# Side-chain replacements in a minibinder against a Chloroflexota STAS domain protein

The target is a STAS domain-containing protein from Chloroflexota, and the sequence used may represent a single domain of it. The binder is a 65-residue minibinder with three helices.

Target sequence: MSDSESSICLHPNGYIEVIFRGVVRSSRLAELIEEAQRLSEKYSSINVLIDGRNGATSRTARSFSTMMRMGRFPNVTQLIILTTDDPARIDAIRGPGVVTSILTSALGFRPIYTSDEAEARRLAAKK

Starting binder sequence: SFDFEKYANVVTFDELMDKMADYVRKLIKERFGDKLSKEEVEELVRQTIDQFIAEFGVDPDADND

A model of the two together, with the target as the first chain:
């Protein structure tokens, strides 16, 4: 698996779908994010689904900064991240509500994390 | 909100996390003032950074681009 297989498209159900494959280096991530921005500009409001079940971004300052840009695009209403993490692990990671509130203030947006593909696609298609 | 782009090309990931921790500490102190001890503030900072890292994943093979 390589990041060259990562892809982005406008899904028929009306959301931007980004699929990560393997290790997504910051240069490839920037390409994906730039295309997401171009797609989002065609709509007054659109959601983004990131499918990270078979890939993840590199752990660098550049990659994380690039990911945070996507949550801040003016026409992106919701960012949904689909992961393979156990739902119990997702709940354990989130900690107290006050921590989540502080993190949301620091980021300026709040992505939705889920390991439930049907839920992720339902949320992404929601207006 | 925290300005990730200010640091993106000039710091390591660990340095970025230190800068984010400084920002988070400021937010905690603004929200809670003197109601929390130093130890409680630092614990909330740690939990917030840990949640951020956990939610956005880690690739141990990709410390460099």
């Amino acid at each position: 698996m390589s990041d060259s297989e990562s892809s982005i498209c406008l899904h028929p159900n009306g959301y931007i779908e980004v699929i990560f494959r393997g290790v997504v280096r910051s240069s490839r991530l920037a390409e994906l994010i730039e295309e997401a921005q171009r797609l989002s500009e065609k709509y007054s409001s659109i959601n983004v689904l990131i499918d990270g079940r078979n890939g993840a971004t590199s752990r660098t300052a550049r990659s994380f900064s690039t990911m945070m840009r996507m949550g801040r695009f003016p026409n992106v209403t919701q960012l949904i991240i689909l992961t393979t993490d156990d739902p119990a692990r997702i709940d354990a990671i989130r900690g107290p509500g006050v921590v989540t509130s502080i993190l949301t203030s620091a980021l300026g947006f709040r992505p939705i994390y889920t390991s439930d593909e049907a839920e992720a696609r339902r949320l992404a298609a929601k207006k | 909100s925290f300005d990730f782009e200010k640091y993106a090309n000039v710091v390591t990931f660990d340095e970025l996390m230190d800068k984010m921790a400084d920002y988070v500490r400021k937010l905690i102190k603004e929200r809670f003032g003197d109601k929390l001890s130093k130890e409680e503030v630092e614990e909330l900072v740690r939990q917030t950074i840990d949640q951020f890292i956990a939610e956005f994943g880690v690739d141990p093979d990709a410390d460099n681009d």

The site centres on two helical stretches of the target, roughly A61 to R69 and V98 to L107, which present hydrophobic side chains such as F64, M68, L103 and L107. Arginines and polar loops border this surface.

All structures and binding changes described here are computed, and none is measured in the laboratory. Each mutant is made from and compared with the best design so far, called the current lead.

## S1Y, Y23L and N64K

For S1Y, Y23L and N64K together, the predicted outcome is a loss of affinity. Near the binder's termini, Y1 packs on target L107 and G108, which serine only grazed, while K64 remains marginal to the interface. In helix 2, L23 meets target A106 as tyrosine did. Binder M20 gains target L107 and binder A54 loses target I93, but these changes offer no clear explanation.

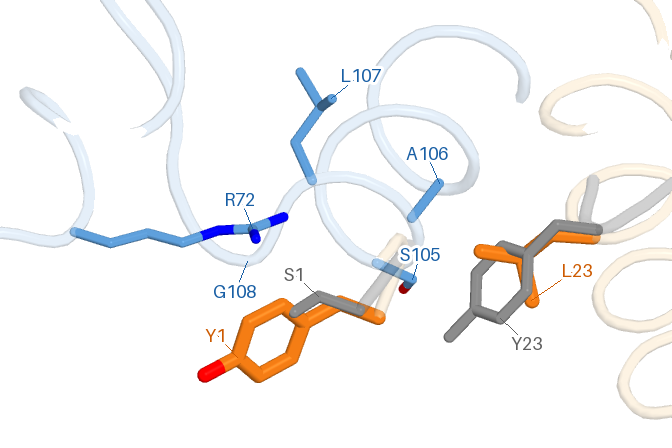
S1Y and Y23L near target R72 and S105 to G108, with old side chains in gray, new ones in orange and target residues in blue. In every panel, a dashed line is a polar contact in that particular model; a bond that most other predictions lack is treated as absent in the text.

## F2Y, L27A and F52W

Adding F2Y, L27A and F52W is expected to weaken binding. The pose shifts, and position 2 loses its backbone hydrogen bonds to target R72 and A106. In helix 2, A27 still reaches target S105 and A106. In helix 3, W52 keeps target F64 and L103 but loses M68 and L107. The larger ring may fit poorly, although its effect is not isolated.

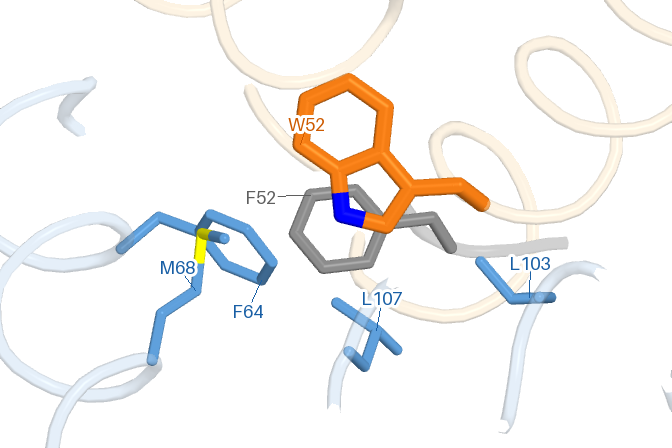
F52W with target F64, M68, L103 and L107.

## F4Y, Q47L and T48L

The mutant carrying F4Y, Q47L and T48L is predicted to be a greatly impaired binder. In helix 1, Y4 gains target F64 but gives up R72 and L107. In helix 3, L47 leaves target V99, while L48 adds I102 to its L103 contact. Hydrogen bonds from binder R31 to target S105 and binder Q51 to target T100 also disappear, suggesting that the added hydrophobic contact does not repay a wider disturbance.

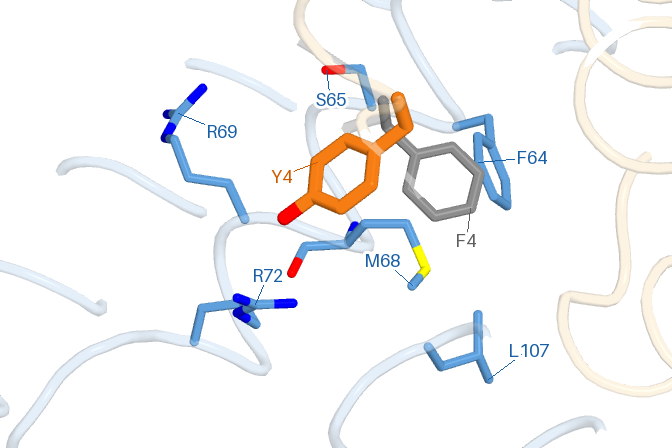
F4Y with target F64, S65, M68, R69, R72 and L107.

## L16H

With L16H, modelled binding worsens sharply. Leucine in helix 2 packs on target A61, whereas histidine scarcely reaches it, and nearby binder F13 loses target R59, T60 and F64. A polar ring probably suits this nonpolar spot poorly and unsettles the neighbouring packing.

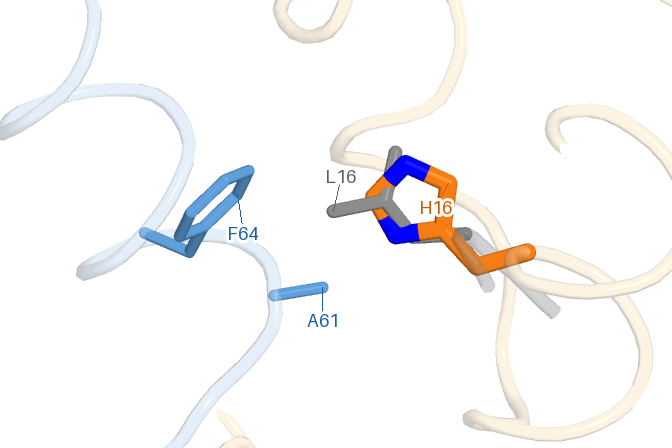
L16H with target A61 and F64.

## F2V, Q51W and F52V

The predicted outcome of F2V, Q51W and F52V is a large loss of affinity. No reliable pose emerges, so the new contacts are unknown. The replacements remove Q51's hydrogen bond to target T100 and shrink the side chain that packed on target F64, M68, L103 and L107. Either could matter, as could the change at position 2.

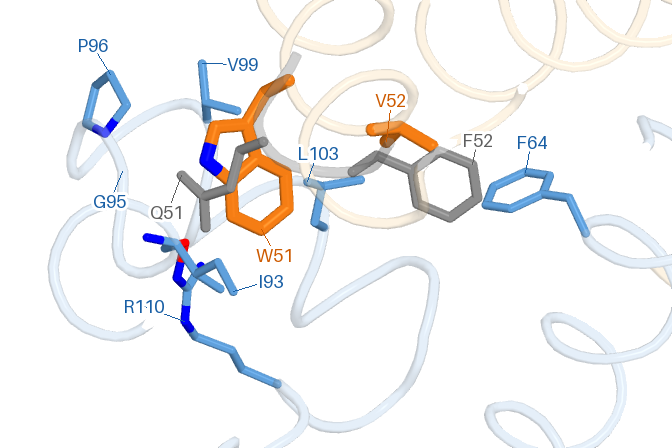
Q51W and F52V with target F64, I93, V99, L103 and nearby residues.

## L27H, Q51H and V58Q

Introducing L27H, Q51H and V58Q is expected to make binding much weaker. H27 trades target A106 for I102, and Q58, in the loop after helix 3, no longer packs on target R59. H51 hydrogen-bonds to the backbone of target I93 but loses T100 and L103. Polar groups replacing two hydrophobic side chains may contribute, though the blame cannot be apportioned.

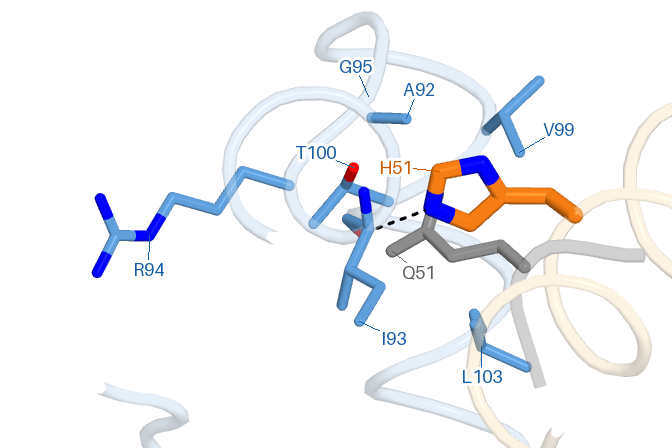
Q51H with target I93, R94, V99, T100, L103 and nearby residues.

## Y23M

The computed verdict on Y23M is a severely impaired binder. Methionine still packs on target A106, so the local contact does not explain the result. The losses lie near the binder's N-terminus, where F2 loses its hydrogen bond to target R72, F4 leaves S65 and E5 stops packing on R69. The tyrosine ring may help to position that segment.

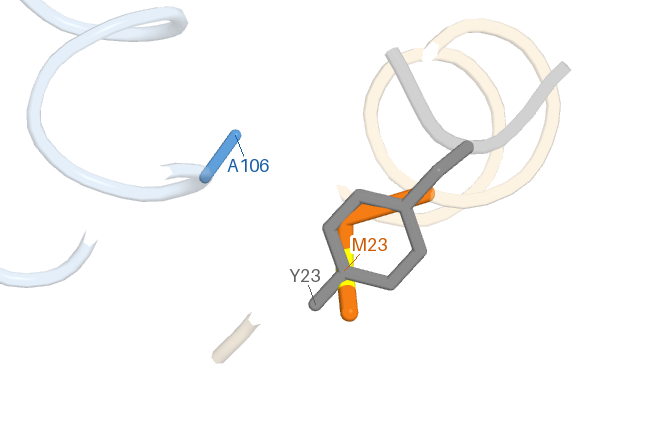
Y23M with target A106.

## G57S

With G57S, predicted binding improves. Glycine, in the loop after helix 3, makes only glancing contact with target F64, whereas serine packs on it and forms a backbone hydrogen bond to target R89. Binder E55 adds a hydrogen bond to target Y113, and binder A54 moves from target I93 to A92. A small side chain may help to seat the end of the helix. This mutant becomes the current lead.

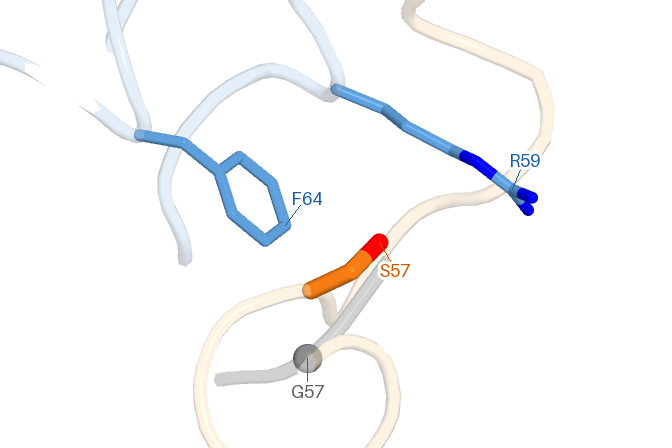
G57S with target R59 and F64.

## E55Q

For E55Q, the prediction is essentially no change in affinity. At the end of helix 3, glutamine gives up glutamate's salt bridge to target R110 and its backbone bond to R89. It still packs on target I93 and Y113, and its amide can donate a hydrogen bond to the I93 backbone. The exchanges apparently balance, and the current lead stays.

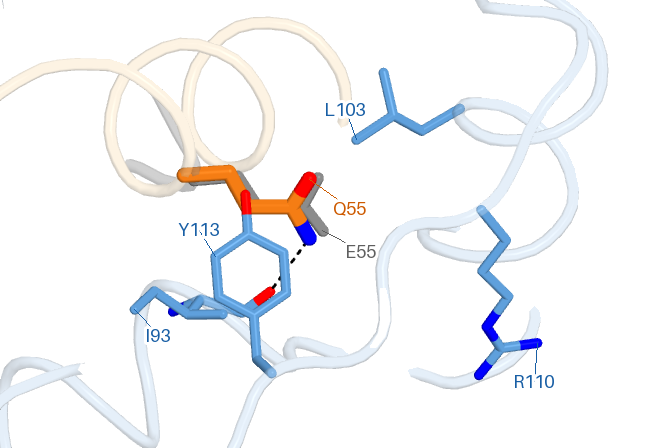
E55Q with target I93, L103, R110 and Y113.

## F52L

Adding F52L is expected to leave binding about the same. Leucine keeps target F64, L103 and L107 but loses M68, while binder F4 and L16 gain contact with F64. An aromatic ring thus seems dispensable when a medium-sized hydrophobic side chain takes its place. The replacement is not adopted at this step.

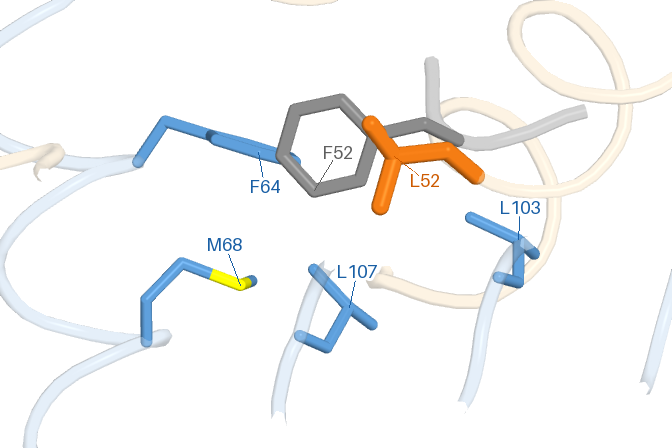
F52L with target F64, M68, L103 and L107.

## S1M, N9D and E55Q

The S1M, N9D and E55Q mutant is modelled as an equivalent binder. M1 packs on target R72, L107 and G108, where serine made little contact. D9, in the loop after helix 1, turns a hydrogen bond with target R62 into a salt bridge, and Q55 again trades target R110 for the I93 backbone. The new contacts bring no net benefit, and the current lead is retained.

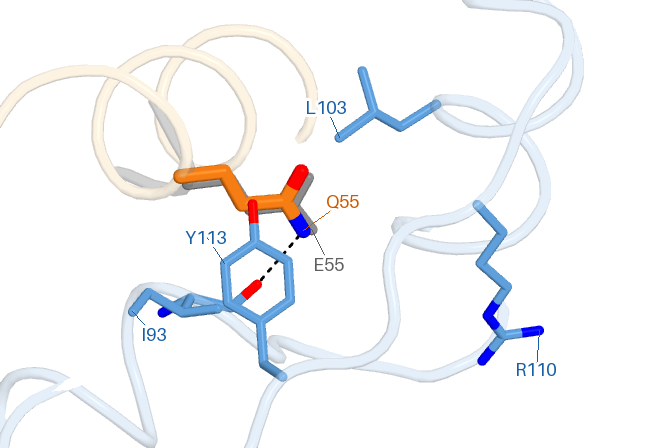
E55Q with target I93, L103, R110 and Y113.

## N9Y

With N9Y, computed binding deteriorates greatly. The hydrogen bond to target R62 disappears, and tyrosine finds no stable partner. Binder F13 also loses target T60. Since aspartate is tolerated here in combination, a bulky ring may be disturbing a loop suited to small residues.

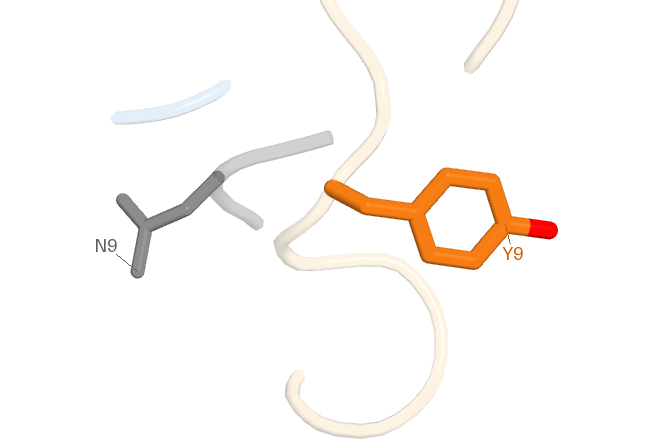
N9Y, with the old binder laid onto the new pose and no target residue close enough to be drawn.

## T12V

For T12V, the predicted outcome is a large drop in affinity. The mutant cannot be placed reliably, and the slight contact between threonine and target A61 does not account for this. Valine is similar in size but lacks the hydroxyl, which may cap the start of helix 2 and so support the binder's fold.

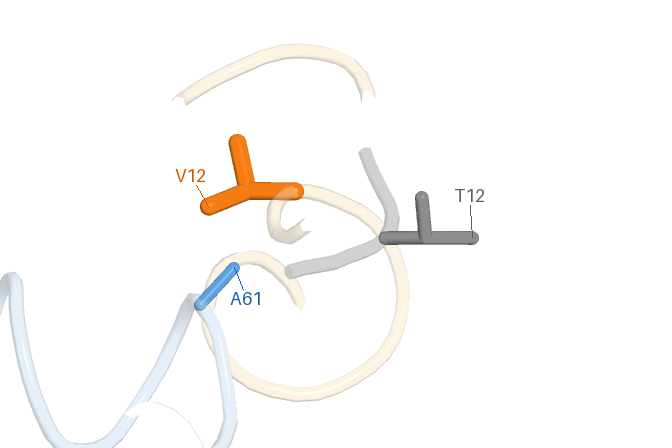
T12V beside target A61, with the mutant laid onto the earlier design's pose.

## V11I, Q51L and F56M

Adding V11I, Q51L and F56M is expected to weaken binding greatly. Loop position 11 stays on the fringe of target A61. L51 preserves the packing of glutamine but cannot make its hydrogen bonds to target T100 and the I93 backbone. At the end of helix 3, M56 keeps target F64 and M68 and gains M67 and a backbone bond to R89, but loses L107 and F109. Lost polar bonds and lost aromatic packing are both plausible causes.

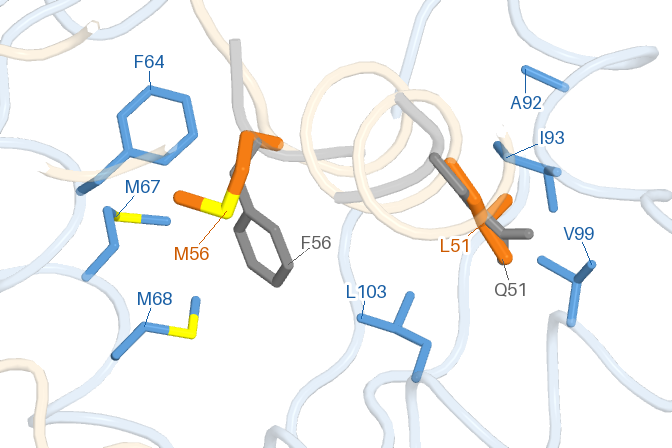
F56M and Q51L with target F64, M67, M68, A92, I93, V99 and L103.

## N9G, M20L and I53F

The predicted verdict on N9G, M20L and I53F is an equivalent binder, so the current lead stands. Positions 20 and 53, in helices 2 and 3, have little contact with the target before or after. G9 gives up the hydrogen bond to target R62, although new contacts between binder S57 and target A56 and T57 may compensate. This suggests that the penalty for N9Y owes more to bulk than to the missing bond.

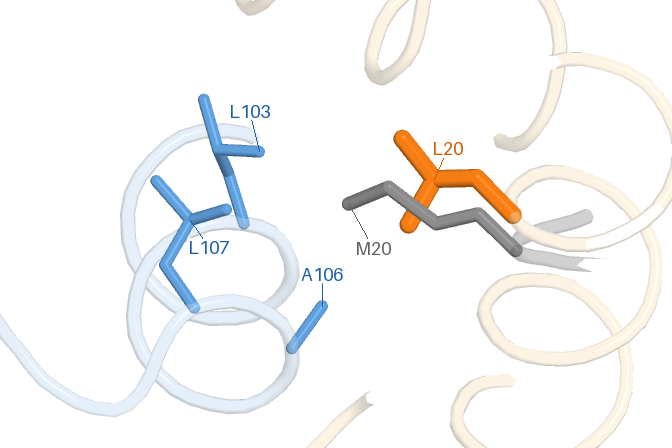
M20L with target L103, A106 and L107.

## F52L, E55Q and S57G

With F52L, E55Q and S57G together, modelled binding improves. L52 keeps target F64, L103 and L107, and binder F4 and L16 again close on F64. Q55 loses the R110 salt bridge but hydrogen-bonds to the target I93 backbone and, through both backbone and side chain, to Y113. The restored G57 exchanges serine's F64 and R89 contacts for a backbone bond to target T57.

F52L and E55Q are each neutral alone, and serine was earlier preferred at position 57, so the gain appears to depend on the combination. This mutant becomes the current lead.

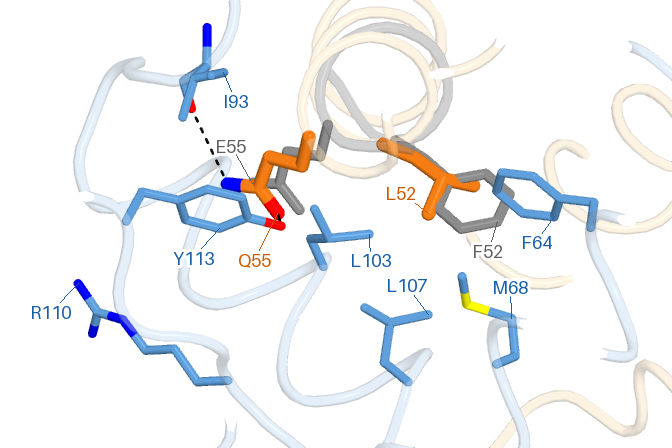
E55Q and F52L with target F64, M68, I93, L103, L107, R110 and Y113.

## F4I, F13A and F56W

For F4I, F13A and F56W, the predicted outcome is lower affinity. I4 keeps target S65 and M68 but loses F64, R72 and L107. In helix 2, A13 is too short to maintain phenylalanine's packing on target R59, T60 and F64. W56, although larger, loses target M68, L107 and P111. Packing thins at each position, and no single replacement can be held responsible.

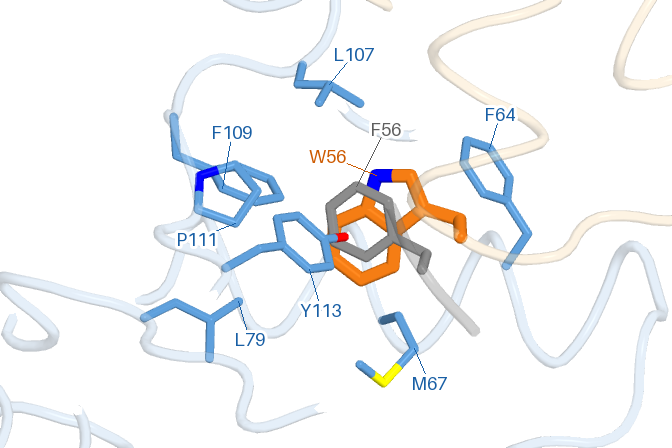
F56W with target F64, M67, L79, L107, F109, P111 and Y113.

## What the target asks of a binder

The best design is the lead produced by F52L, E55Q and S57G. Because position 57 returns to glycine, it differs from the start only by F52L and E55Q. It is predicted to bind far better than the starting binder, with a confidently modelled interface.

Final binder sequence: SFDFEKYANVVTFDELMDKMADYVRKLIKERFGDKLSKEEVEELVRQTIDQLIAQFGVDPDADND

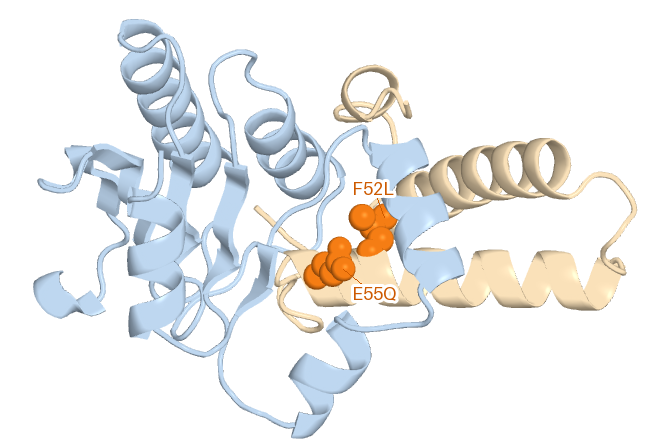
The final complex, with the target in pale blue, the binder in pale orange and the side chains that differ from the start as orange spheres.

The predictions favor a close-fitting hydrophobic cover over target F64, M68, L103 and L107. Phenylalanines at binder positions 4, 13 and 56 and leucines at 16 and 52 supply much of it, although those phenylalanines were only replaced alongside other changes. Tyrosine is preferred at position 23, against target A106.

At the rim, the predictions favor hydrogen-bonding side chains: binder Q51 towards target T100, and Q55, in company with L52 and G57, towards the target I93 backbone and Y113. The binder's loops appear to suit small residues at 9 and 57 and threonine at 12.

The clearest replacements to avoid, each predicted to be very costly alone, are N9Y, T12V, L16H and Y23M. Tryptophan at 51, 52 or 56 appears only in mutants with weaker predicted binding, and an added salt bridge or hydrophobic contact is no assurance of a gain.